# Lab notes: a small helical binder against an acetyltransferase domain

The target is an N-acetyltransferase domain-containing protein from unclassified Pseudoalteromonas. Its site poses a mixed chemical problem. Nonpolar side chains (V91, I92, M133, L155, I165) lie close to acids (E41, E135, D158), with Y86 at one side. A binder must cover the greasy part without burying unpaired charge, and must also answer the acids.

Nothing here was measured: the structures and the effects on binding are all model predictions. Each mutant is built on the template, meaning the best design so far, and compared with it.

Target sequence: MNLIYYKKTMKLIYKKIPPNDYLNYRSLRLESLKLNPEAFESDYEEALTEPQLHFEKIIKKDDASKFVTGAYFEGELVGICAFVDYNNHDVISAGTLIQMYVTPKFRGNNICFNLIDTVTHYVLNIPHIDKIMLEVKETNHSAVKVYKKMDFNFLASDSMSNTLIMIKNIFVDHLYSN

Starting binder, a 68-residue minibinder and the first template: SLLEEAIREFPENKNLSPGEALELLEEAAEVLDDASDSSLSAETRERLKKLVEFVARVIRKEIRKYNR

In silico complex, binder last:
Amino acid sequence: MNLIYYKKTMKLIYKKIPPNDYLNYRSLRLESLKLNPEAFESDYEEALTEPQLHFEKIIKKDDASKFVTGAYFEGELVGICAFVDYNNHDVISAGTLIQMYVTPKFRGNNICFNLIDTVTHYVLNIPHIDKIMLEVKETNHSAVKVYKKMDFNFLASDSMSNTLIMIKNIFVDHLYSN
Amino acid sequence: SLLEEAIREFPENKNLSPGEALELLEEAAEVLDDASDSSLSAETRERLKKLVEFVARVIRKEIRKYNR
């Protein structure tokens, strides 16, 4: 019985993708554009021809306000979520989650939840950010359910694209949250 | 309030920073979610819906700017 229990418990490591792992990011990002083209604005064929994707450069620079969080299983990158801080001197207190993807083999293992939790951990160290936003198709009921479970709430919809904008408030000190 | 000013000036004034757009969406979401808010005329409610659609597009454009 212990063997069966251990085989069903996956050990995943969640962290910012380190600068030297930018090519594994490239591979998983390209997979996402190929397998889920409806979920992303970027085009697979166009991205494939780029010598270096925009977020490969971001990973290499190790930027604090723009980064990619990865989910690793036995050293293999199996999920990604990028964060972008909008601060451009207009004093925007929000950033956004983009490029959320989990490779099909690893879906159903709470990886989306843990990627977002990991992003939140890093964002707490960005002093002017108190909100995280995302965009999701309204017909993606499973993703919307995960985001609601993670305290993302409806903010707006765009009827032209059938997308929802959802927002999560970031509390600076969890001692205030009972 | 920022929302009251925006409703009054829309569609004639469409100058919004991303920060103002976010603030407007948060305020408007509270007003539109409140089913008991009978203080809004049908005309004002329709103006508010159109304003929210415009503001959502401003936010989406900003989000999409970095998704390349």

## Trial 1: L25S and E62F

Two swaps go in together, L25S on the binder's helix 2 and E62F on its helix 3. The model cannot place the starting binder reliably, so what L25 and E62 touch is unknown.

Predicted affinity rises, and the mutant becomes the template. S25 now sits against target L155, and F62 lies against Y86, H89 and I92. An aromatic ring plausibly suits that patch better than a charged glutamate, but the pair cannot be split.

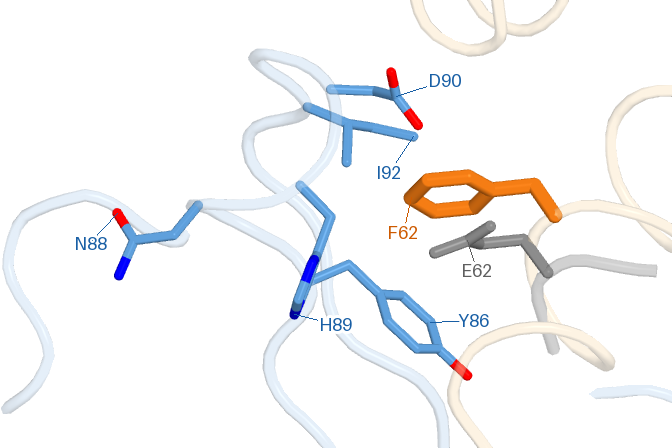
E62F in close-up, with the old side chain gray, the new one orange, and target residues Y86, N88, H89, D90 and I92 blue. The close-ups each come from a single predicted structure, whose polar contacts are dashed; the text goes by what most predictions agree on, which may be fewer bonds.

## Trial 2: S25P

S25, on helix 2, rests against target L155. This swap replaces it with proline.

The mutant is predicted to weaken binding, so the template keeps S25. The contact with L155 can no longer be modelled with any confidence. Proline tends to disrupt a helix when placed inside one, which is the likely reason.

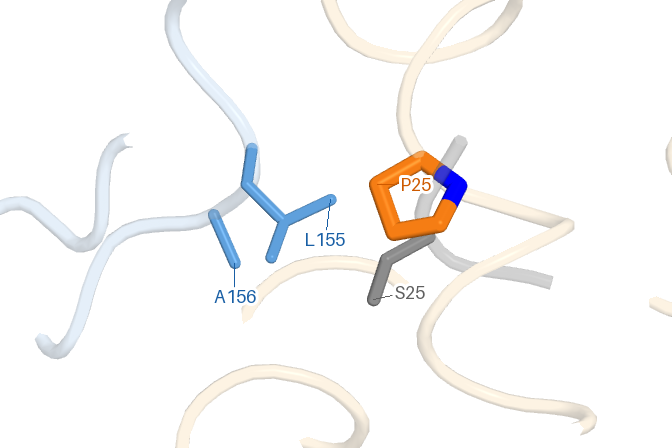
S25P in close-up, with target residues L155 and A156.

## Trial 3: R60T and I63M

Both swaps are on helix 3. R60 forms salt bridges with target E135 and D158, hydrogen-bonds to S161, and also touches T163 and I165. I63 lies against Y86 and M133.

The pair is predicted to strengthen binding and is carried forward. T60 keeps only I165, while M63 holds Y86 and M133 and adds L134. Elsewhere, binder P18 moves from D90 to V91, and E53 loses its hydrogen bonds to S159. The lost polar contacts do not explain a gain; the longer, flexible methionine may help, but this trial cannot isolate it.

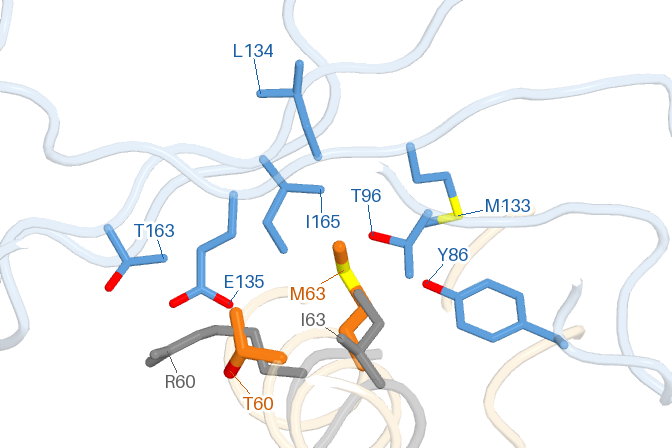
I63M and R60T in close-up, with target residues Y86, T96, M133, L134, E135, T163 and I165.

## Trial 4: R68M

R68 lies at the binder's C-terminal end, where it makes only marginal contact with target H54 and F55. The swap trades its charge for a nonpolar side chain.

Computed binding is essentially unchanged, and the template keeps R68. M68 has the same faint contacts. A side chain this loosely engaged probably has little to lose.

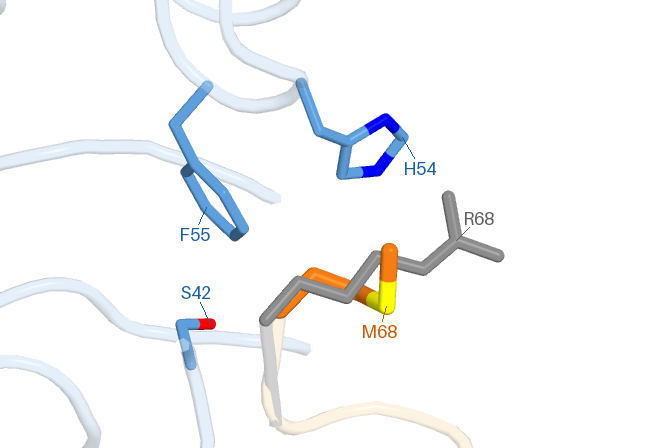
R68M in close-up, with target residues S42, H54 and F55.

## Trial 5: L22F

L22, on helix 2, touches target I92, K131 and L155. The swap puts an aromatic ring in its place.

Computed binding goes up, and F22 joins the template. The ring reaches V91, I92, M133 and L155, letting go of K131. Nearby, F62 exchanges I92 for V91, and P18 leaves V91. With only one edit made, the gain belongs to F22, probably because a larger nonpolar side chain covers more of this greasy surface.

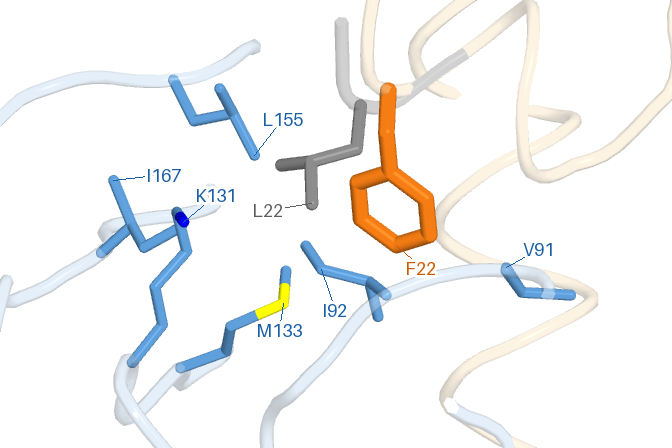
L22F in close-up, with target residues V91, I92, K131, M133, L155 and I167.

## Trial 6: R57K and F62H

Both positions are on helix 3. R57 lies against target D158, and F62 against Y86 and V91. The swaps keep a positive charge at 57 and put a more polar ring at 62.

The mutant is predicted to destabilize the complex badly, and the template stands. Neither new side chain has a dependable modelled position. Histidine's polarity may suit the nonpolar side of this patch poorly, though R57K could share the blame.

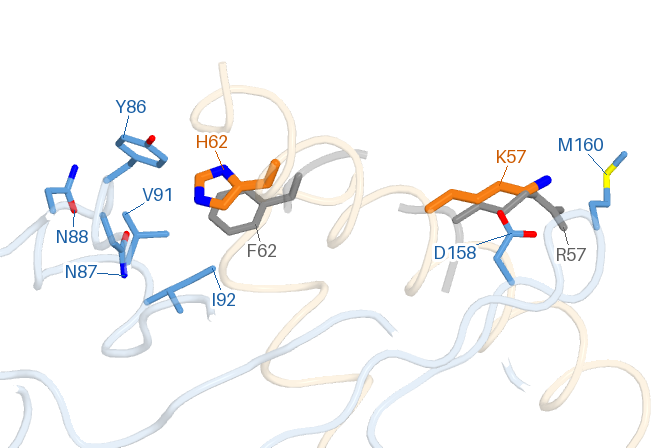
F62H and R57K in close-up, with target residues Y86, N87, N88, V91, I92, D158 and M160.

## Trial 7: S25E

Position 25 is tried again, this time with glutamate. In the template, S25 still rests on target L155.

A large predicted loss follows, and S25 stays. The model offers no reliable contacts for E25. The likely trouble is a negative charge placed against a leucine, which cannot pair with it.

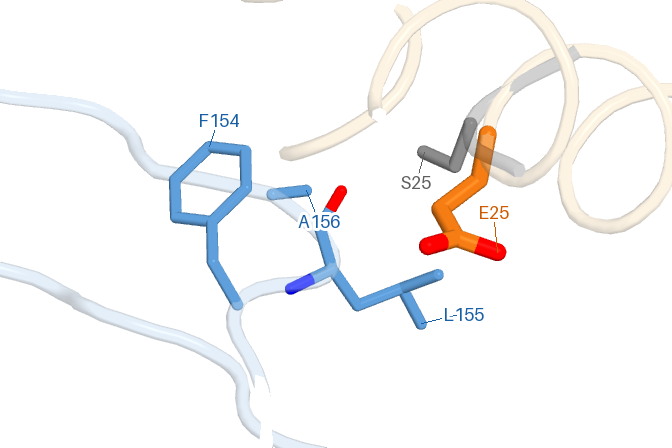
S25E laid onto the earlier design's pose, with target residues F154, L155 and A156.

## Trial 8: E26V and F62L

E26, on helix 2, lies at the edge of contact with target K131 and L155. F62, on helix 3, covers Y86 and V91. Both swaps bring in aliphatic side chains.

Predicted affinity falls steeply, so neither is kept. The interface is no longer modelled with confidence. Leucine is nonpolar but lacks the aromatic ring, which may matter beside Y86; the simultaneous loss of E26 leaves that unproven.

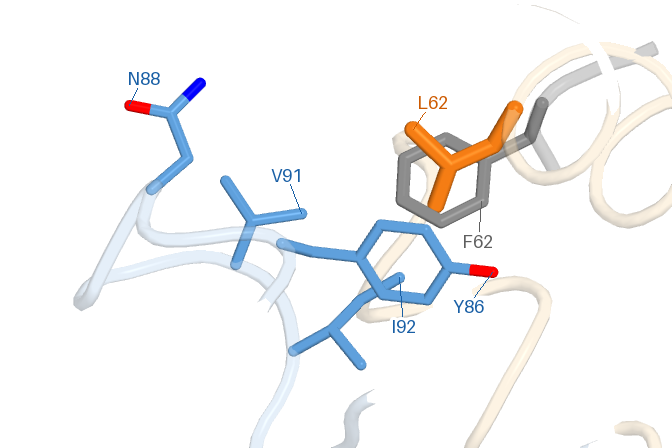
F62L in close-up, with target residues Y86, N88, V91 and I92.

## Trial 9: Y66P and R68M

Y66, late in helix 3, touches target V84 and Y86, and its side chain hydrogen-bonds to the backbone of Y86. R68 now makes a hydrogen bond to Q99 through its own backbone.

This mutant is predicted to weaken binding severely, and the template is unchanged. No trustworthy contacts remain at either position. R68M made little difference alone on an earlier template, so suspicion leans toward proline disturbing the helix, without proof.

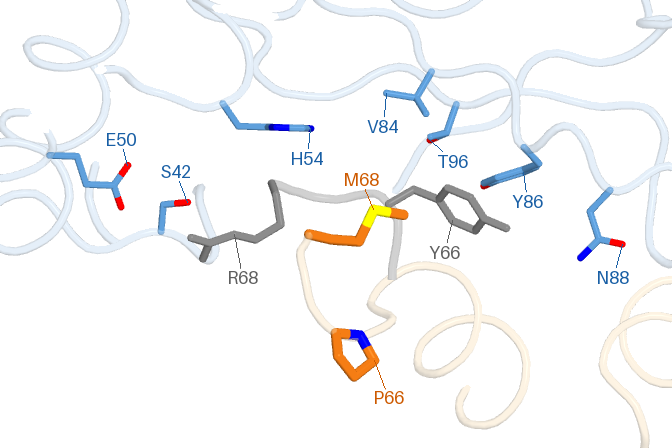
Y66P and R68M laid onto the earlier design's pose, with target residues S42, E50, H54, V84, Y86, N88 and T96.

## Trial 10: F22L and R68K

F22 covers target V91, I92, M133 and L155, and the backbone of R68 hydrogen-bonds to Q99. One swap restores leucine at 22; the other keeps the charge at 68.

Computed binding goes down, and F22 and R68 remain. L22 returns to I92, K131 and L155, while K68 keeps the backbone bond. F62 shifts from V91 to I92, M63 adds E135, A56 loses A156, and R64 no longer lies against E41. The smaller, nonaromatic leucine is the likelier cause, in line with the L22F trial.

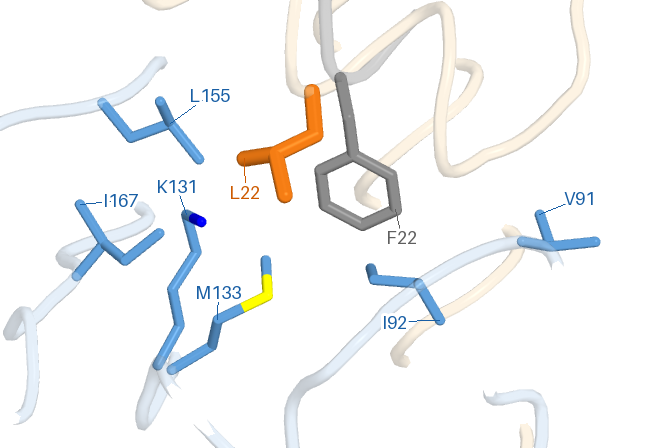
F22L in close-up, with target residues V91, I92, K131, M133, L155 and I167.

## Trial 11: T60R

T60, on helix 3, makes only slight contact with target E135, T163 and I165. The swap brings back arginine.

The predicted effect is close to nil, and the template keeps T60. Yet R60 gains salt bridges with E41, E135 and D158, a hydrogen bond to S161, and contacts with T163 and I165. Meanwhile R64 loses its salt bridge with E135, though M63 now touches that residue. The two arginines may be partly sharing the same acids, so the new charge adds little.

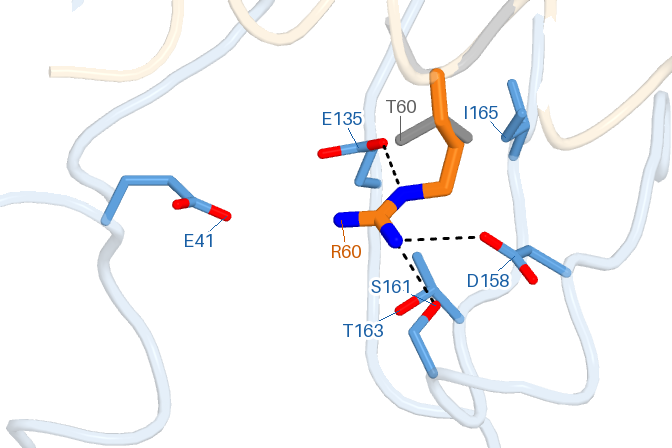
T60R in close-up, with target residues E41, E135, D158, S161, T163 and I165.

## Trial 12: R64E

R64, on helix 3, forms salt bridges with target E41 and E135. The swap reverses its charge.

The mutant is predicted to destabilize the complex strongly, and R64 stays. The model gives E64 no secure place. Two attractions probably become repulsions, since glutamate would face acids.

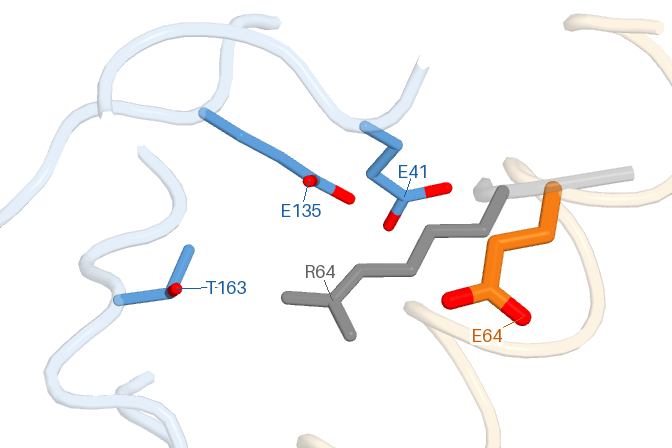
R64E in close-up, with target residues E41, E135 and T163.

## Trial 13: A56Y, I59M and M63L

All three swaps are on helix 3. A56 touches target A156 and S157, I59 touches I165, and M63 touches M133, L134 and I165.

There is a severe predicted loss, and none of the swaps is carried forward. The modelled interface loses its reliability. Tyrosine is far bulkier than alanine and may not fit against A156 and S157, but any of the three could contribute.

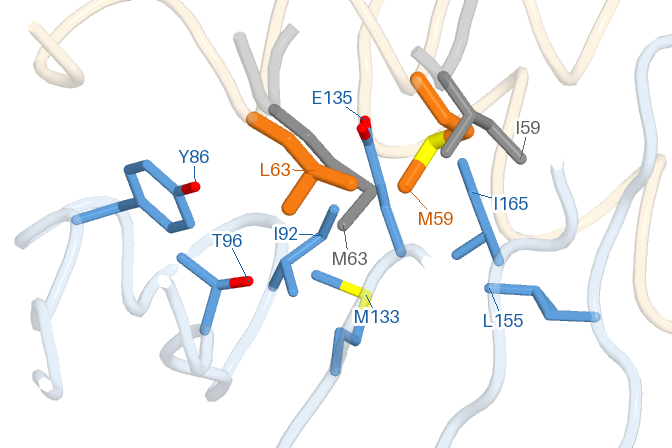
M63L and I59M in close-up, with target residues Y86, I92, T96, M133, E135, L155 and I165.

## Trial 14: S25A and F54Y

S25, on helix 2, rests on target L155. F54, on helix 3, has no lasting contact with the target.

The pair is predicted to stabilize the complex, and both swaps enter the template. A25 keeps L155, Y54 still has no steady partner, and V52 picks up A156. Alanine is less polar than serine, which plausibly suits a leucine neighbor; what F54Y contributes remains open.

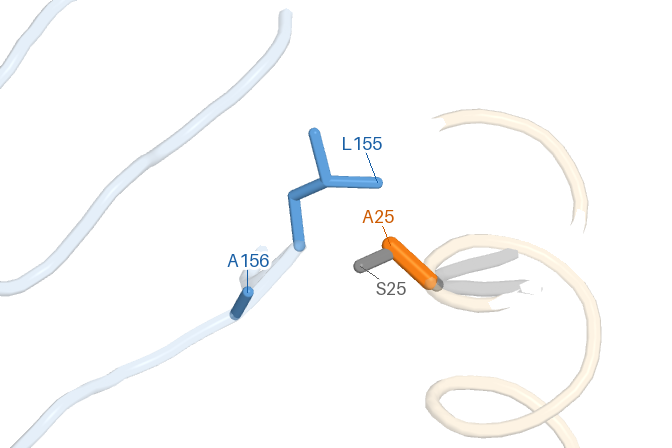
S25A in close-up, with target residues L155 and A156.

## Trial 15: A29S and A56E

A29, on helix 2, brushes target F154 and L155. A56, on helix 3, lies against A156, S157 and D158. Both swaps add polarity.

Predicted affinity falls, and the template keeps both alanines. S29 retains only a faint touch on F154. E56 stays by A156 and S157, and its side chain hydrogen-bonds to the backbone of S157. Around them, R57 loses D158, salt bridge included, while R64 gains a salt bridge there and T60 a contact. E26 gains L155, and V52 loses A156. Adding an acid near D158 is a plausible cost, though A29S is not ruled out.

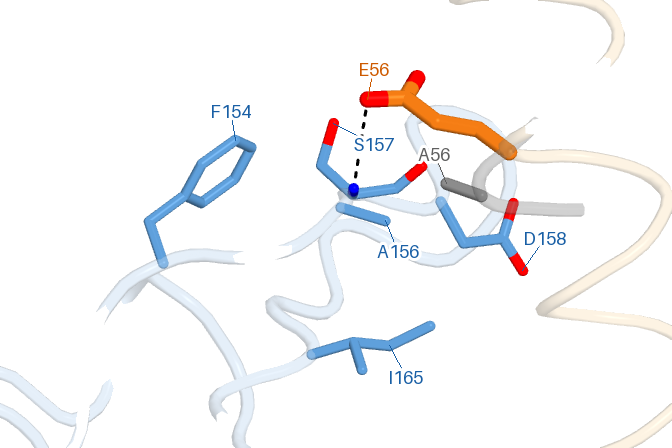
A56E in close-up, with target residues F154, A156, S157, D158 and I165.

## Trial 16: E53F and Y66W

E53, on helix 3, sits near target D158, like charge beside like. Y66 touches V84 and Y86 and hydrogen-bonds through its side chain to the backbone of Y86.

The mutant is predicted to weaken binding, and the template stands. F53 reaches M160, but W66 keeps only Y86. E26 gains L155 and N67 a hydrogen bond to E135, while V52 loses A156 and A56 loses both A156 and S157. Removing the like charge does not rescue the pair, and these mixed contacts do not show which swap costs more.

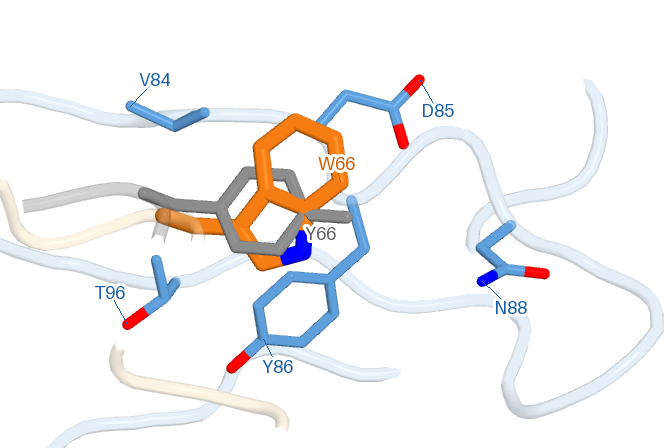
Y66W in close-up, with target residues V84, D85, Y86, N88 and T96.

## Trial 17: A29V, L32R and Y66H

On helix 2, A29 brushes target F154 and L155, and L32 has no steady contact. On helix 3, Y66 touches V84 and Y86 and hydrogen-bonds to the backbone of Y86.

Computed binding goes up, and all three swaps are kept. V29 lies firmly against F154 and L155, and R32 reaches F154. H66 keeps Y86 but gives up V84 and the hydrogen bond. M63 adds Y86, the backbone of R68 bonds to K66, and V52 loses A156. Valine's larger nonpolar surface may help, though the three effects cannot be separated.

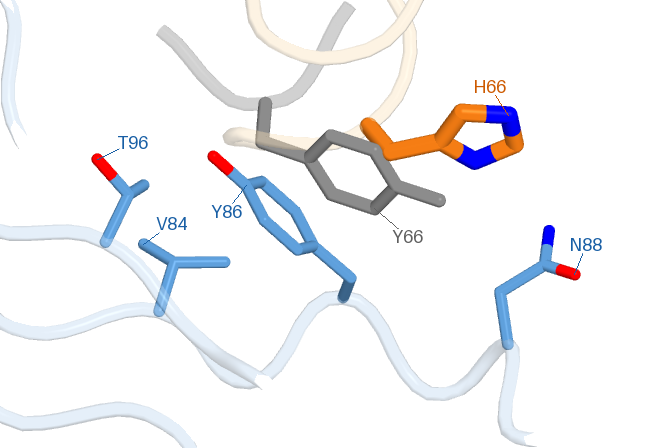
Y66H in close-up, with target residues V84, Y86, N88 and T96.

## The final design

The last template is the best design overall, with a large predicted gain over the starting binder and a confidently modelled interface.

Final binder sequence: SLLEEAIREFPENKNLSPGEAFELAEEAVEVRDDASDSSLSAETRERLKKLVEYVARVITKFMRKHNR

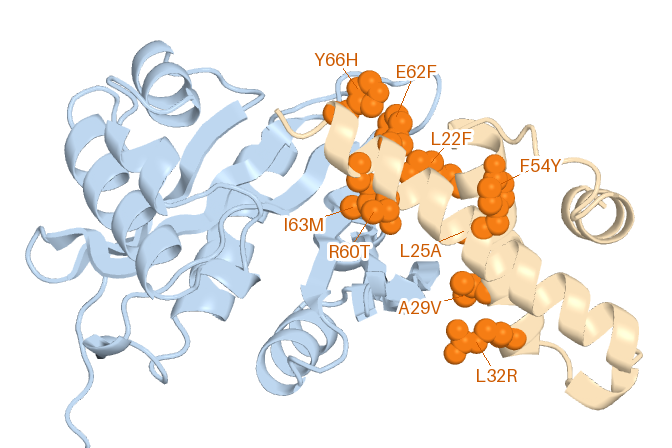
The whole final complex, with the target pale blue, the binder pale orange, and the side chains that differ from the start shown as orange spheres.

## What this target wants from a binder

The predictions favor a nonpolar center. Binder position 22 wants a large aromatic: phenylalanine covers target V91, I92, M133 and L155, and beats leucine when tested alone. Position 62 also appears to want phenylalanine, beside Y86, N88, V91 and I92; histidine and leucine both came with large losses, though always alongside another swap. Methionine at 63 fits the surface between Y86 and I165, but its own contribution was never isolated.

Close to L155, position 25 favors something small that suits a helix. Serine is workable, and alanine arrived with a gain; proline and glutamate each lose by themselves. Valine at 29 looks promising beside F154 and L155, with the doubt that it came in company. At 56, alanine is the safer choice, since tyrosine and glutamate appeared only in losing combinations.

Charge matters most clearly at 64, where arginine pairs with E41 and E135 and glutamate is strongly disfavored. Arginine at 57 lies well for D158. More positive charge is not automatically better: at 60, arginine and threonine come out about even.

Position 66 tolerates tyrosine or histidine near Y86, so the tyrosine's hydrogen bond does not seem essential; proline and tryptophan appeared only in mutants that lost. Position 68 looks forgiving. Above all, the predictions favor avoiding acids that face E41, E135 or L155, and prolines within the contacting helices.